# Fitting an antibody to a greasy patch with an acidic rim

This site asks a binder to cover exposed hydrophobic side chains while accommodating the negatively charged aspartates beside them. It lies on the helices and loops of a carrier domain-containing protein from an unclassified Frankia, and the binder is an antibody Fv. All structures and binding effects here are computed rather than measured, and may be mistaken.

Target: MRSVVREIARIELDGIDRTTTFTDLDLDSLTVVEIATAVEERLGSRMPADVLTDLATIGELESAVRRMAGGPDAVTSPAT

Starting antibody: VH: QVQLVQSGAEVKKPGSSVKVSCKASGGTLKNYDISWVRQAPGQGLEWMGGIRRKFGRTNYAQKFQGRVTITADESSAYMELSSLRSEDTAVYYCATLEHTGLDSFFAYWGQGTLVTVSS VL: DIQMTQSPSTLSASVGDRVTITCRASQNIFAFLAWYQQKPGKAPNLLIYKASTLQTGVPSRFSGSGSGTEFTLTISSLQPDDLATYYCQQDLGYHTFGQGTKVEVK

A model of the two together, with the target as the first chain:
Amino acid sequence: MRSVVREIARIELDGIDRTTTFTDLDLDSLTVVEIATAVEERLGSRMPADVLTDLATIGELESAVRRMAGGPDAVTSPAT
Amino acid sequence: QVQLVQSGAEVKKPGSSVKVSCKASGGTLKNYDISWVRQAPGQGLEWMGGIRRKFGRTNYAQKFQGRVTITADESSAYMELSSLRSEDTAVYYCATLEHTGLDSFFAYWGQGTLVTVSS
Amino acid sequence: DIQMTQSPSTLSASVGDRVTITCRASQNIFAFLAWYQQKPGKAPNLLIYKASTLQTGVPSRFSGSGSGTEFTLTISSLQPDDLATYYCQQDLGYHTFGQGTKVEVK
């Protein structure tokens, strides 16, 4: 994930807190979607559209990526 | 919840400029991202641009780049459109741009300001 | 540039009818879509954001669905207060509105 963020957004995540919002980093939705899509391709799995639309922070993106690494079927918990 | 009040209607000549203001009723706009959307008579809605209060950053639709300037202070936002033409005759709305995650939407709208461009 | 196309452009319906308005995006916009209602002489009013989430205070007869490139606004039982023009708006790449759908009395 960190390398994809550096490559696409030209931002180094070292020292950036998990609660940092994409707005704090001056990242628009299109750029964040590009990052997520590049991660999807590297992992061979997809992030649900409603999960993607709800991302607001670096920590949330990181958590969503970790769930993708466990496979799409392993992450479909209905518990919010 | 915020109420937005805009400046009054204006009649302008081609080639001039107009500056429309948008103010929070009884409060402040310093925590709100503000966008401007226009609507020509009998036509649809067209986003012009906006200002993000964090960093003071402005974004403009390519169609208006170079003709529109959006600014803000603590209580008000302003949209100035230069080199006016008759096709700029429209109602100009300000609206709050709100965010939920990556999603954004225009939650609260001003009453609109009619700008008429005629010779 | 993400284009938004609404259909129909005009719709005639009676009070009590189920009304369906569709909106098509020129590319995948995931769920980055909002719906607005505009009555004559008034500013637009937010109905739905994130494709299907109702704004606070919006009657439950309004619903939104879809993702990707195809989206639907449904009014389950049209009321007199619902006669208006409806706009979709994508918010993935800046903001683009559909051309509008005018709902008229039959």

Numbering is sequential along each chain, and residues without a chain label belong to the target. Initially, heavy-chain L102 in CDR-H3 nestles among F22, S29, V32, L52 and L55. The light chain covers L30 and V33, while heavy-chain K54, heavy-chain R57 and light-chain K50 form salt bridges with D24, D26 and D54, respectively. Each design is built on, and compared with, the best so far: the baseline.

## 1. Light-chain D91S

Light-chain D91, in CDR-L3, only grazes S29. With serine there, computed binding goes up, and the substitution is carried forward. The serine makes no stable contact, although heavy-chain F55 now reaches D26. Removing a negative charge near an acidic target probably helps.

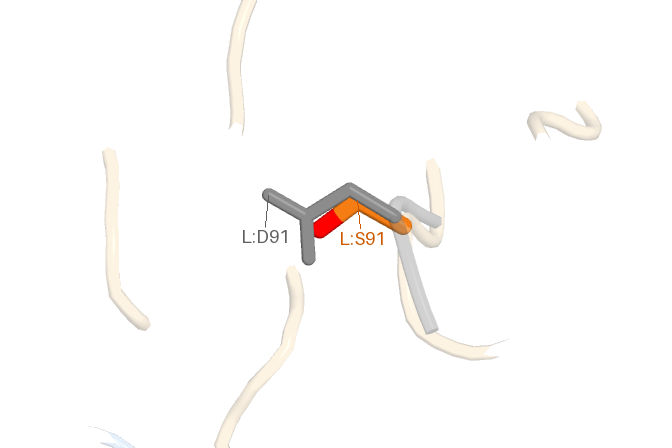
Light-chain D91S, with the old side chain gray and the new orange; target residues, blue in other close-ups, are too distant to draw. In every panel, a dashed line is a polar contact in that particular model; the description keeps to bonds found in a majority of the models.

## 2. Heavy-chain G101Y/L102I

Heavy-chain G101 skims residues T53 through A56, next to the leucine in the hydrophobic patch. This design scores below the baseline and is dropped. Tyrosine lies against D54, L55 and A56, but isoleucine gives up packing with L55 and backbone hydrogen bonds to S29 and T53. Either branching near the backbone or the bulkier neighbor may unseat the loop.

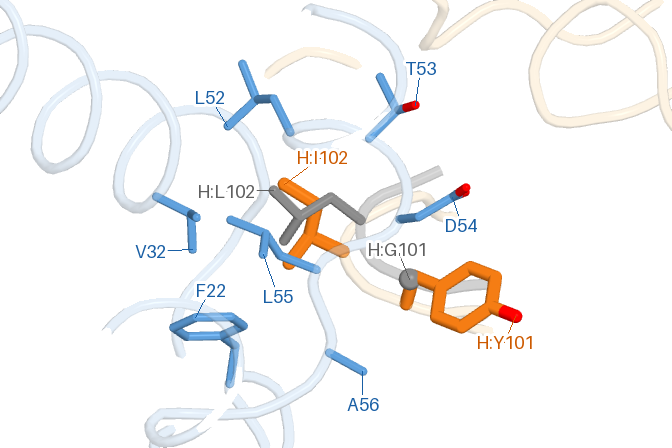
Heavy-chain G101Y/L102I with target F22, V32 and L52 through A56.

## 3. Heavy-chain G101V/L102W

The same lightly touching glycine and closely surrounded leucine become valine and tryptophan. Computed binding falls sharply. Tryptophan still reaches F22, S29 and V32, but the leucine's backbone-to-backbone bonds with T53 and L55 are gone. The indole may be too large to let the loop sit properly, though valine could share the blame.

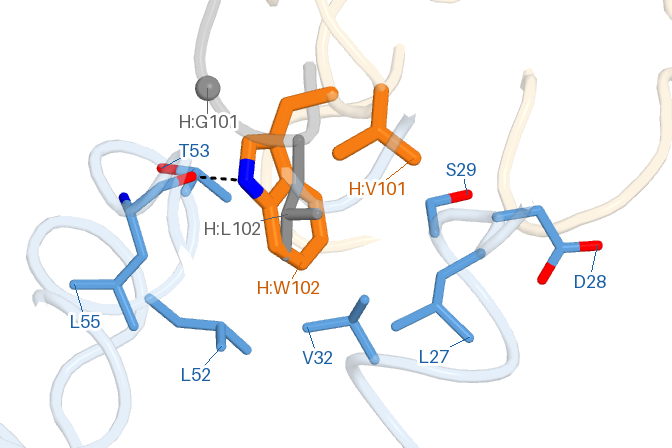
Heavy-chain G101V/L102W with target S29, V32, L52, T53 and L55.

## 4. Light-chain G93K

Light-chain G93 in CDR-L3 has no consistent partner. The lysine version scores about level with the baseline and is not kept. Its side chain rests on L30, and heavy-chain L102 picks up L52, but these extra contacts apparently add little.

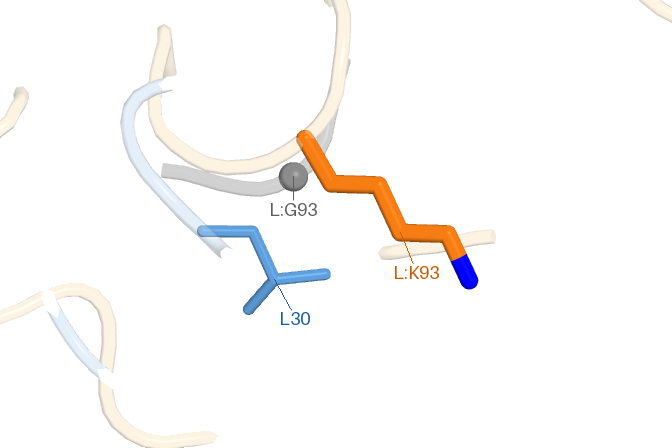
Light-chain G93K beside target L30.

## 5. Heavy-chain R52T/K54N, light-chain F30H

In CDR-H2, heavy-chain R52 brushes T23, D26 and L27, and heavy-chain K54 pairs with D24. Light-chain F30 in CDR-L1 covers V33, A49 and L52. The combination is predicted to bind more weakly. Neither new heavy-chain residue holds a contact, and histidine misses A49. The lost salt bridge is a plausible cause, but is not isolated.

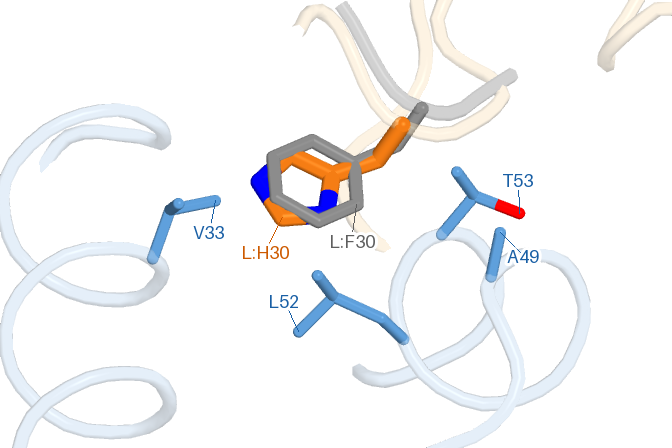
Light-chain F30H with target V33, A49, L52 and T53.

## 6. Heavy-chain F55H/F106M, light-chain F30Y

Heavy-chain F55 lies against D24 and D26, heavy-chain F106 has no steady target partner, and light-chain F30 covers V33, A49 and L52. Superior by the score, this design becomes the baseline. Tyrosine preserves the ring's packing and adds a hydrogen bond to T37. Histidine just brushes T23 and D24, while methionine makes no lasting contact. The added hydroxyl could help, as could a more polar ring beside the aspartates.

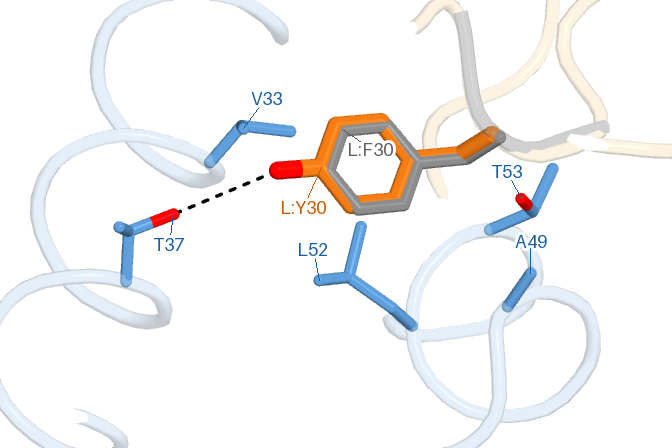
Light-chain F30Y with target V33, T37, A49, L52 and T53.

## 7. Heavy-chain D103P

Heavy-chain D103 in CDR-H3 rests against T53. With proline, the antibody is less likely to bind, by the model. That packing survives, but neighboring heavy-chain L102 loses its backbone bond to T53. Proline restricts the backbone and lacks an amide hydrogen, which probably suits this hydrogen-bonded loop poorly.

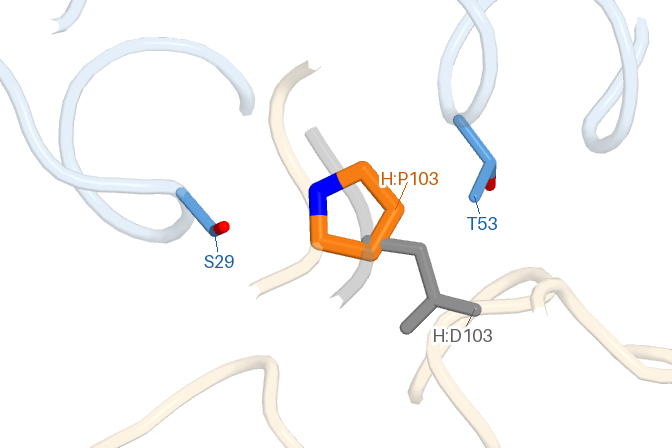
Heavy-chain D103P with target S29 and T53.

## 8. Heavy-chain R52H

In the current baseline, heavy-chain R52 hydrogen-bonds to T23. Histidine leaves computed binding essentially unchanged, so arginine stays. The shorter side chain finds no stable partner, suggesting that this hydrogen bond is dispensable.

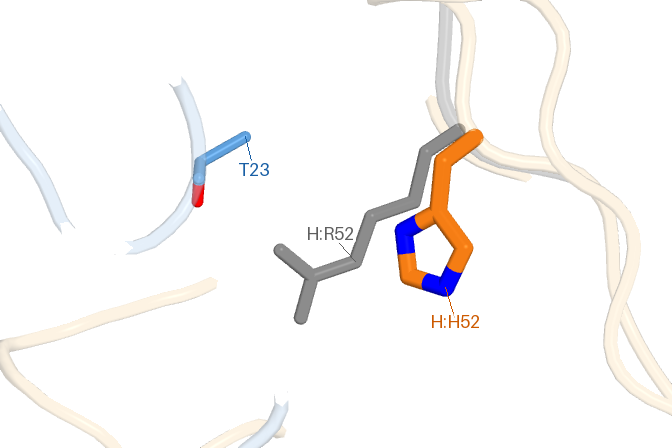
Heavy-chain R52H beside target T23.

## 9. Heavy-chain K54S, light-chain Y94K

Heavy-chain K54 touches T23 and pairs with D24, while light-chain Y94 leans on L30. The design is inferior by the score. Neither replacement engages the target. As in design 5, losing the D24 salt bridge offers an explanation, although the light-chain change may contribute.

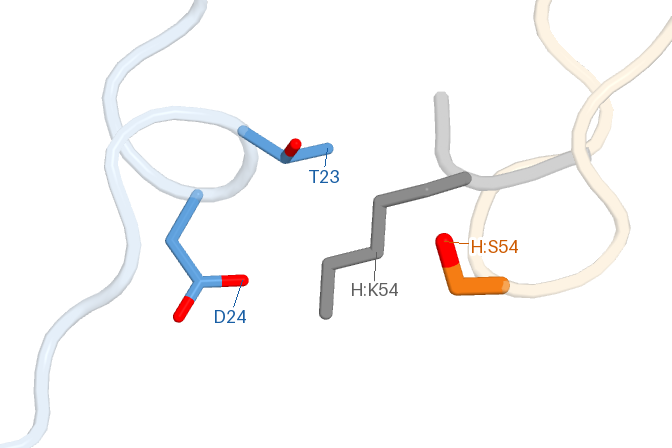
Heavy-chain K54S with target T23 and D24.

## 10. Heavy-chain G101S/L102F, light-chain G93A

Heavy-chain G101 skims T53 through A56, heavy-chain L102 occupies the hydrophobic patch, and the backbone of light-chain G93 bonds to S29. This design scores far below the baseline. Phenylalanine touches the same residues as leucine, yet the backbone bonds to T53 and L55 disappear. Serine and alanine only graze the target. As with tryptophan, a larger side chain may come at the expense of backbone pairing.

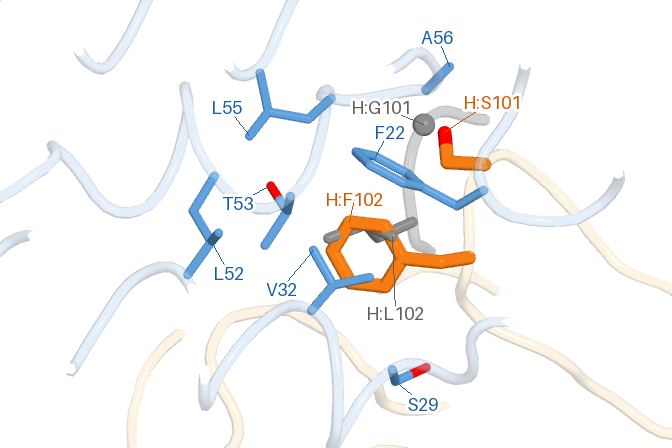
Heavy-chain G101S/L102F with target F22, S29, V32, L52, T53 and L55.

## 11. Light-chain Y30I/L92F

Light-chain Y30 covers V33, A49 and L52 and bonds to T37, while light-chain L92 meets S29, L30 and V33. By the model, the substituted antibody is much less likely to bind. No reliable arrangement of the complex emerges, so contacts cannot explain the loss. Keeping both positions hydrophobic is apparently insufficient.

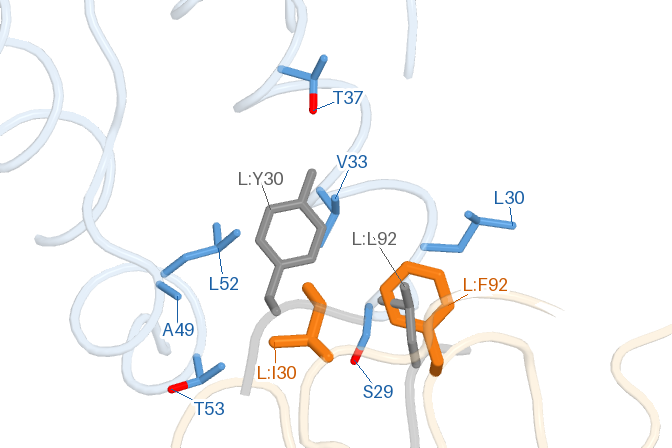
Light-chain Y30I/L92F with target S29, L30, V33, T37, A49 and L52.

## 12. Light-chain Y94F

This substitution removes the hydroxyl from light-chain Y94, which contacts L30. The score hardly moves, and tyrosine is retained. Phenylalanine no longer holds L30, so that contact seems to matter little, which points toward the lost salt bridge in design 9.

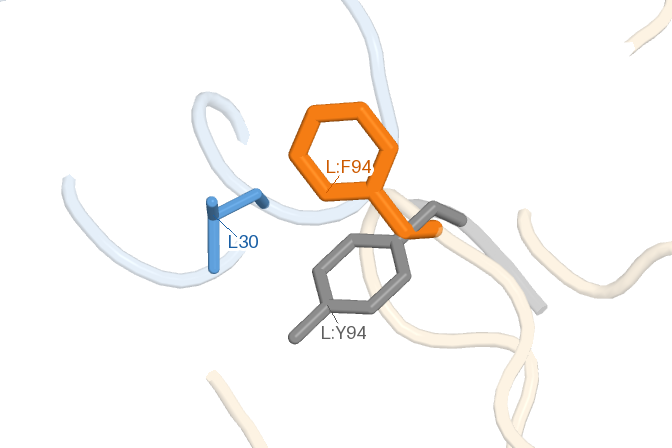
Light-chain Y94F beside target L30.

## 13. Heavy-chain L102I, light-chain F32R/S91K

Heavy-chain L102 sits in the hydrophobic patch, light-chain F32 spans S29, V33, L52 and T53, and light-chain S91 brushes S29. Predicted binding is far weaker. The antibody cannot be placed with confidence, leaving the cause uncertain. Long, charged side chains would plausibly be costly against this largely nonpolar surface, despite its acidic surroundings.

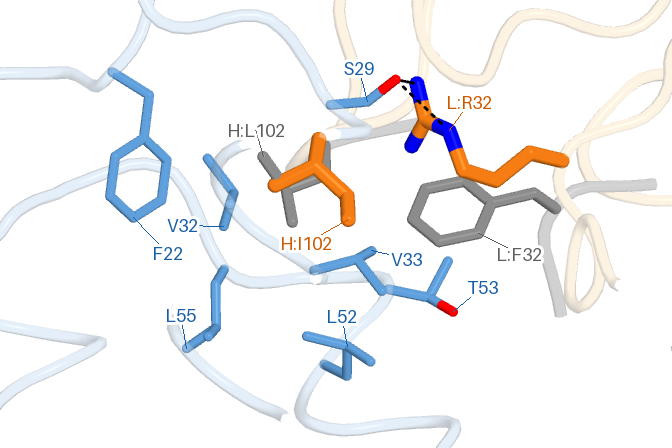
Heavy-chain L102I and light-chain F32R with target F22, S29, V32, V33, L52 and L55.

## 14. Heavy-chain R57Y

Heavy-chain R57 in CDR-H2 forms the salt bridge to D26. Computed binding goes down with tyrosine. The ring still lies against D26 but cannot balance its charge, and contacts gained elsewhere do not compensate. This single substitution is the clearest indication that charge pairing at the rim matters.

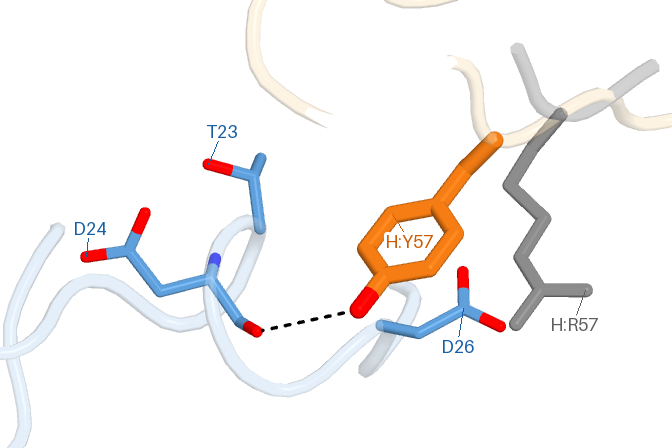
Heavy-chain R57Y with target T23, D24 and D26.

## 15. Heavy-chain D103I/S104Y

Heavy-chain D103 contacts T53, whereas heavy-chain S104 has no regular partner. The design is predicted to bind more tightly, and both substitutions join the baseline. Isoleucine keeps the T53 contact, and tyrosine lightly touches T23 and S29. Heavy-chain L102 regains its backbone bond to S29 and now also presses against T53. Shedding a negative charge without proline's constraints may help, though tyrosine's share is unknown.

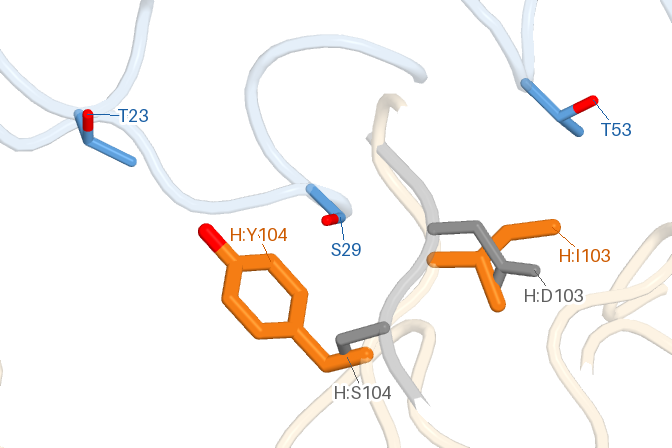
Heavy-chain D103I/S104Y with target T23, S29 and T53.

## 16. Heavy-chain H55Y, light-chain K50N

Heavy-chain H55 now bonds to the T23 backbone and touches D26, while light-chain K50 pairs with D54. The result is greatly inferior by the score. Tyrosine lies against D24 instead, and asparagine finds no partner. Losing polar anchors on both sides of the patch probably accounts for the drop.

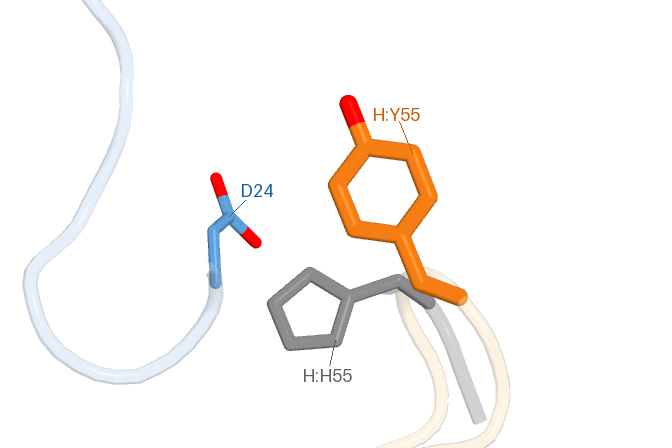
Heavy-chain H55Y beside target D24, with the old binder superimposed on the new pose.

## 17. Heavy-chain R57K, light-chain L92W

Heavy-chain R57 pairs with D26. Light-chain L92 fits against L30 and V33 and shares a backbone hydrogen bond with L30. Computed binding drops steeply, and there is no dependable pose to inspect. Since lysine preserves the charge, tryptophan's bulk is the likelier culprit, echoing design 11, but neither design isolates that position.

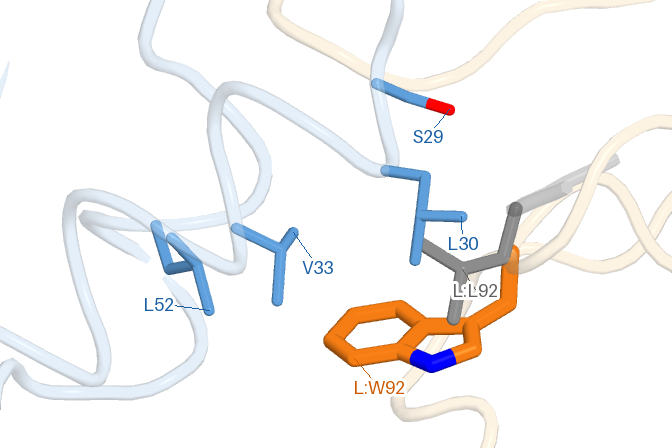
Light-chain L92W with target S29, L30, V33 and L52.

## 18. Heavy-chain K54P, light-chain Y30W/S91I

Heavy-chain K54 pairs with D24, light-chain Y30 covers V33 and L52, and light-chain S91 just reaches S29. The model makes this design far less likely to bind. Tryptophan keeps the packing and adds A49, but proline and isoleucine hold no contacts. The missing salt bridge and a constrained CDR-H2 may both hurt, though the contacts alone do not explain so large a loss.

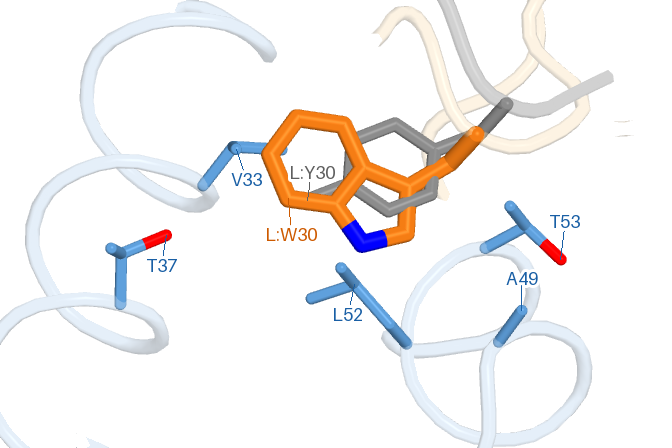
Light-chain Y30W with target V33, T37, A49, L52 and T53.

## What this target wants

Design 15 is the best overall, carrying heavy-chain F55H/D103I/S104Y/F106M and light-chain F30Y/D91S. It scores far above the starting antibody, with moderate confidence in its predicted interface.

Final antibody: VH: QVQLVQSGAEVKKPGSSVKVSCKASGGTLKNYDISWVRQAPGQGLEWMGGIRRKHGRTNYAQKFQGRVTITADESSAYMELSSLRSEDTAVYYCATLEHTGLIYFMAYWGQGTLVTVSS VL: DIQMTQSPSTLSASVGDRVTITCRASQNIYAFLAWYQQKPGKAPNLLIYKASTLQTGVPSRFSGSGSGTEFTLTISSLQPDDLATYYCQQSLGYHTFGQGTKVEVK

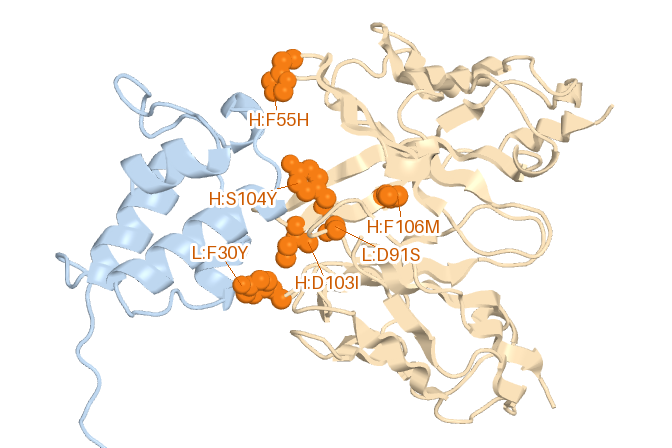
The final complex, with the target pale blue, the binder pale orange and side chains that differ from the start as orange spheres.

At the center, the predictions favor leucine at heavy-chain 102, seated among F22, V32, L52 and L55 with its backbone bonded to the target. Beside it, they favor aromatic light-chain Y30 and F32 over V33, and leucine at light-chain 92 against L30.

At the rim, they favor positive partners for the aspartates: heavy-chain K54 for D24, heavy-chain R57 for D26 and light-chain K50 for D54. Heavy-chain H55 adds a hydrogen bond to the T23 backbone. Neutral serine is preferred to aspartate at light-chain 91, as is isoleucine at heavy-chain 103 when accompanied by heavy-chain Y104.

The predictions argue against proline at heavy-chain 103 and against giving up salt bridges. On the less direct evidence of combined substitutions, they also disfavor isoleucine or aromatics at heavy-chain 102, aromatics at light-chain 92, and charged side chains over the hydrophobic patch.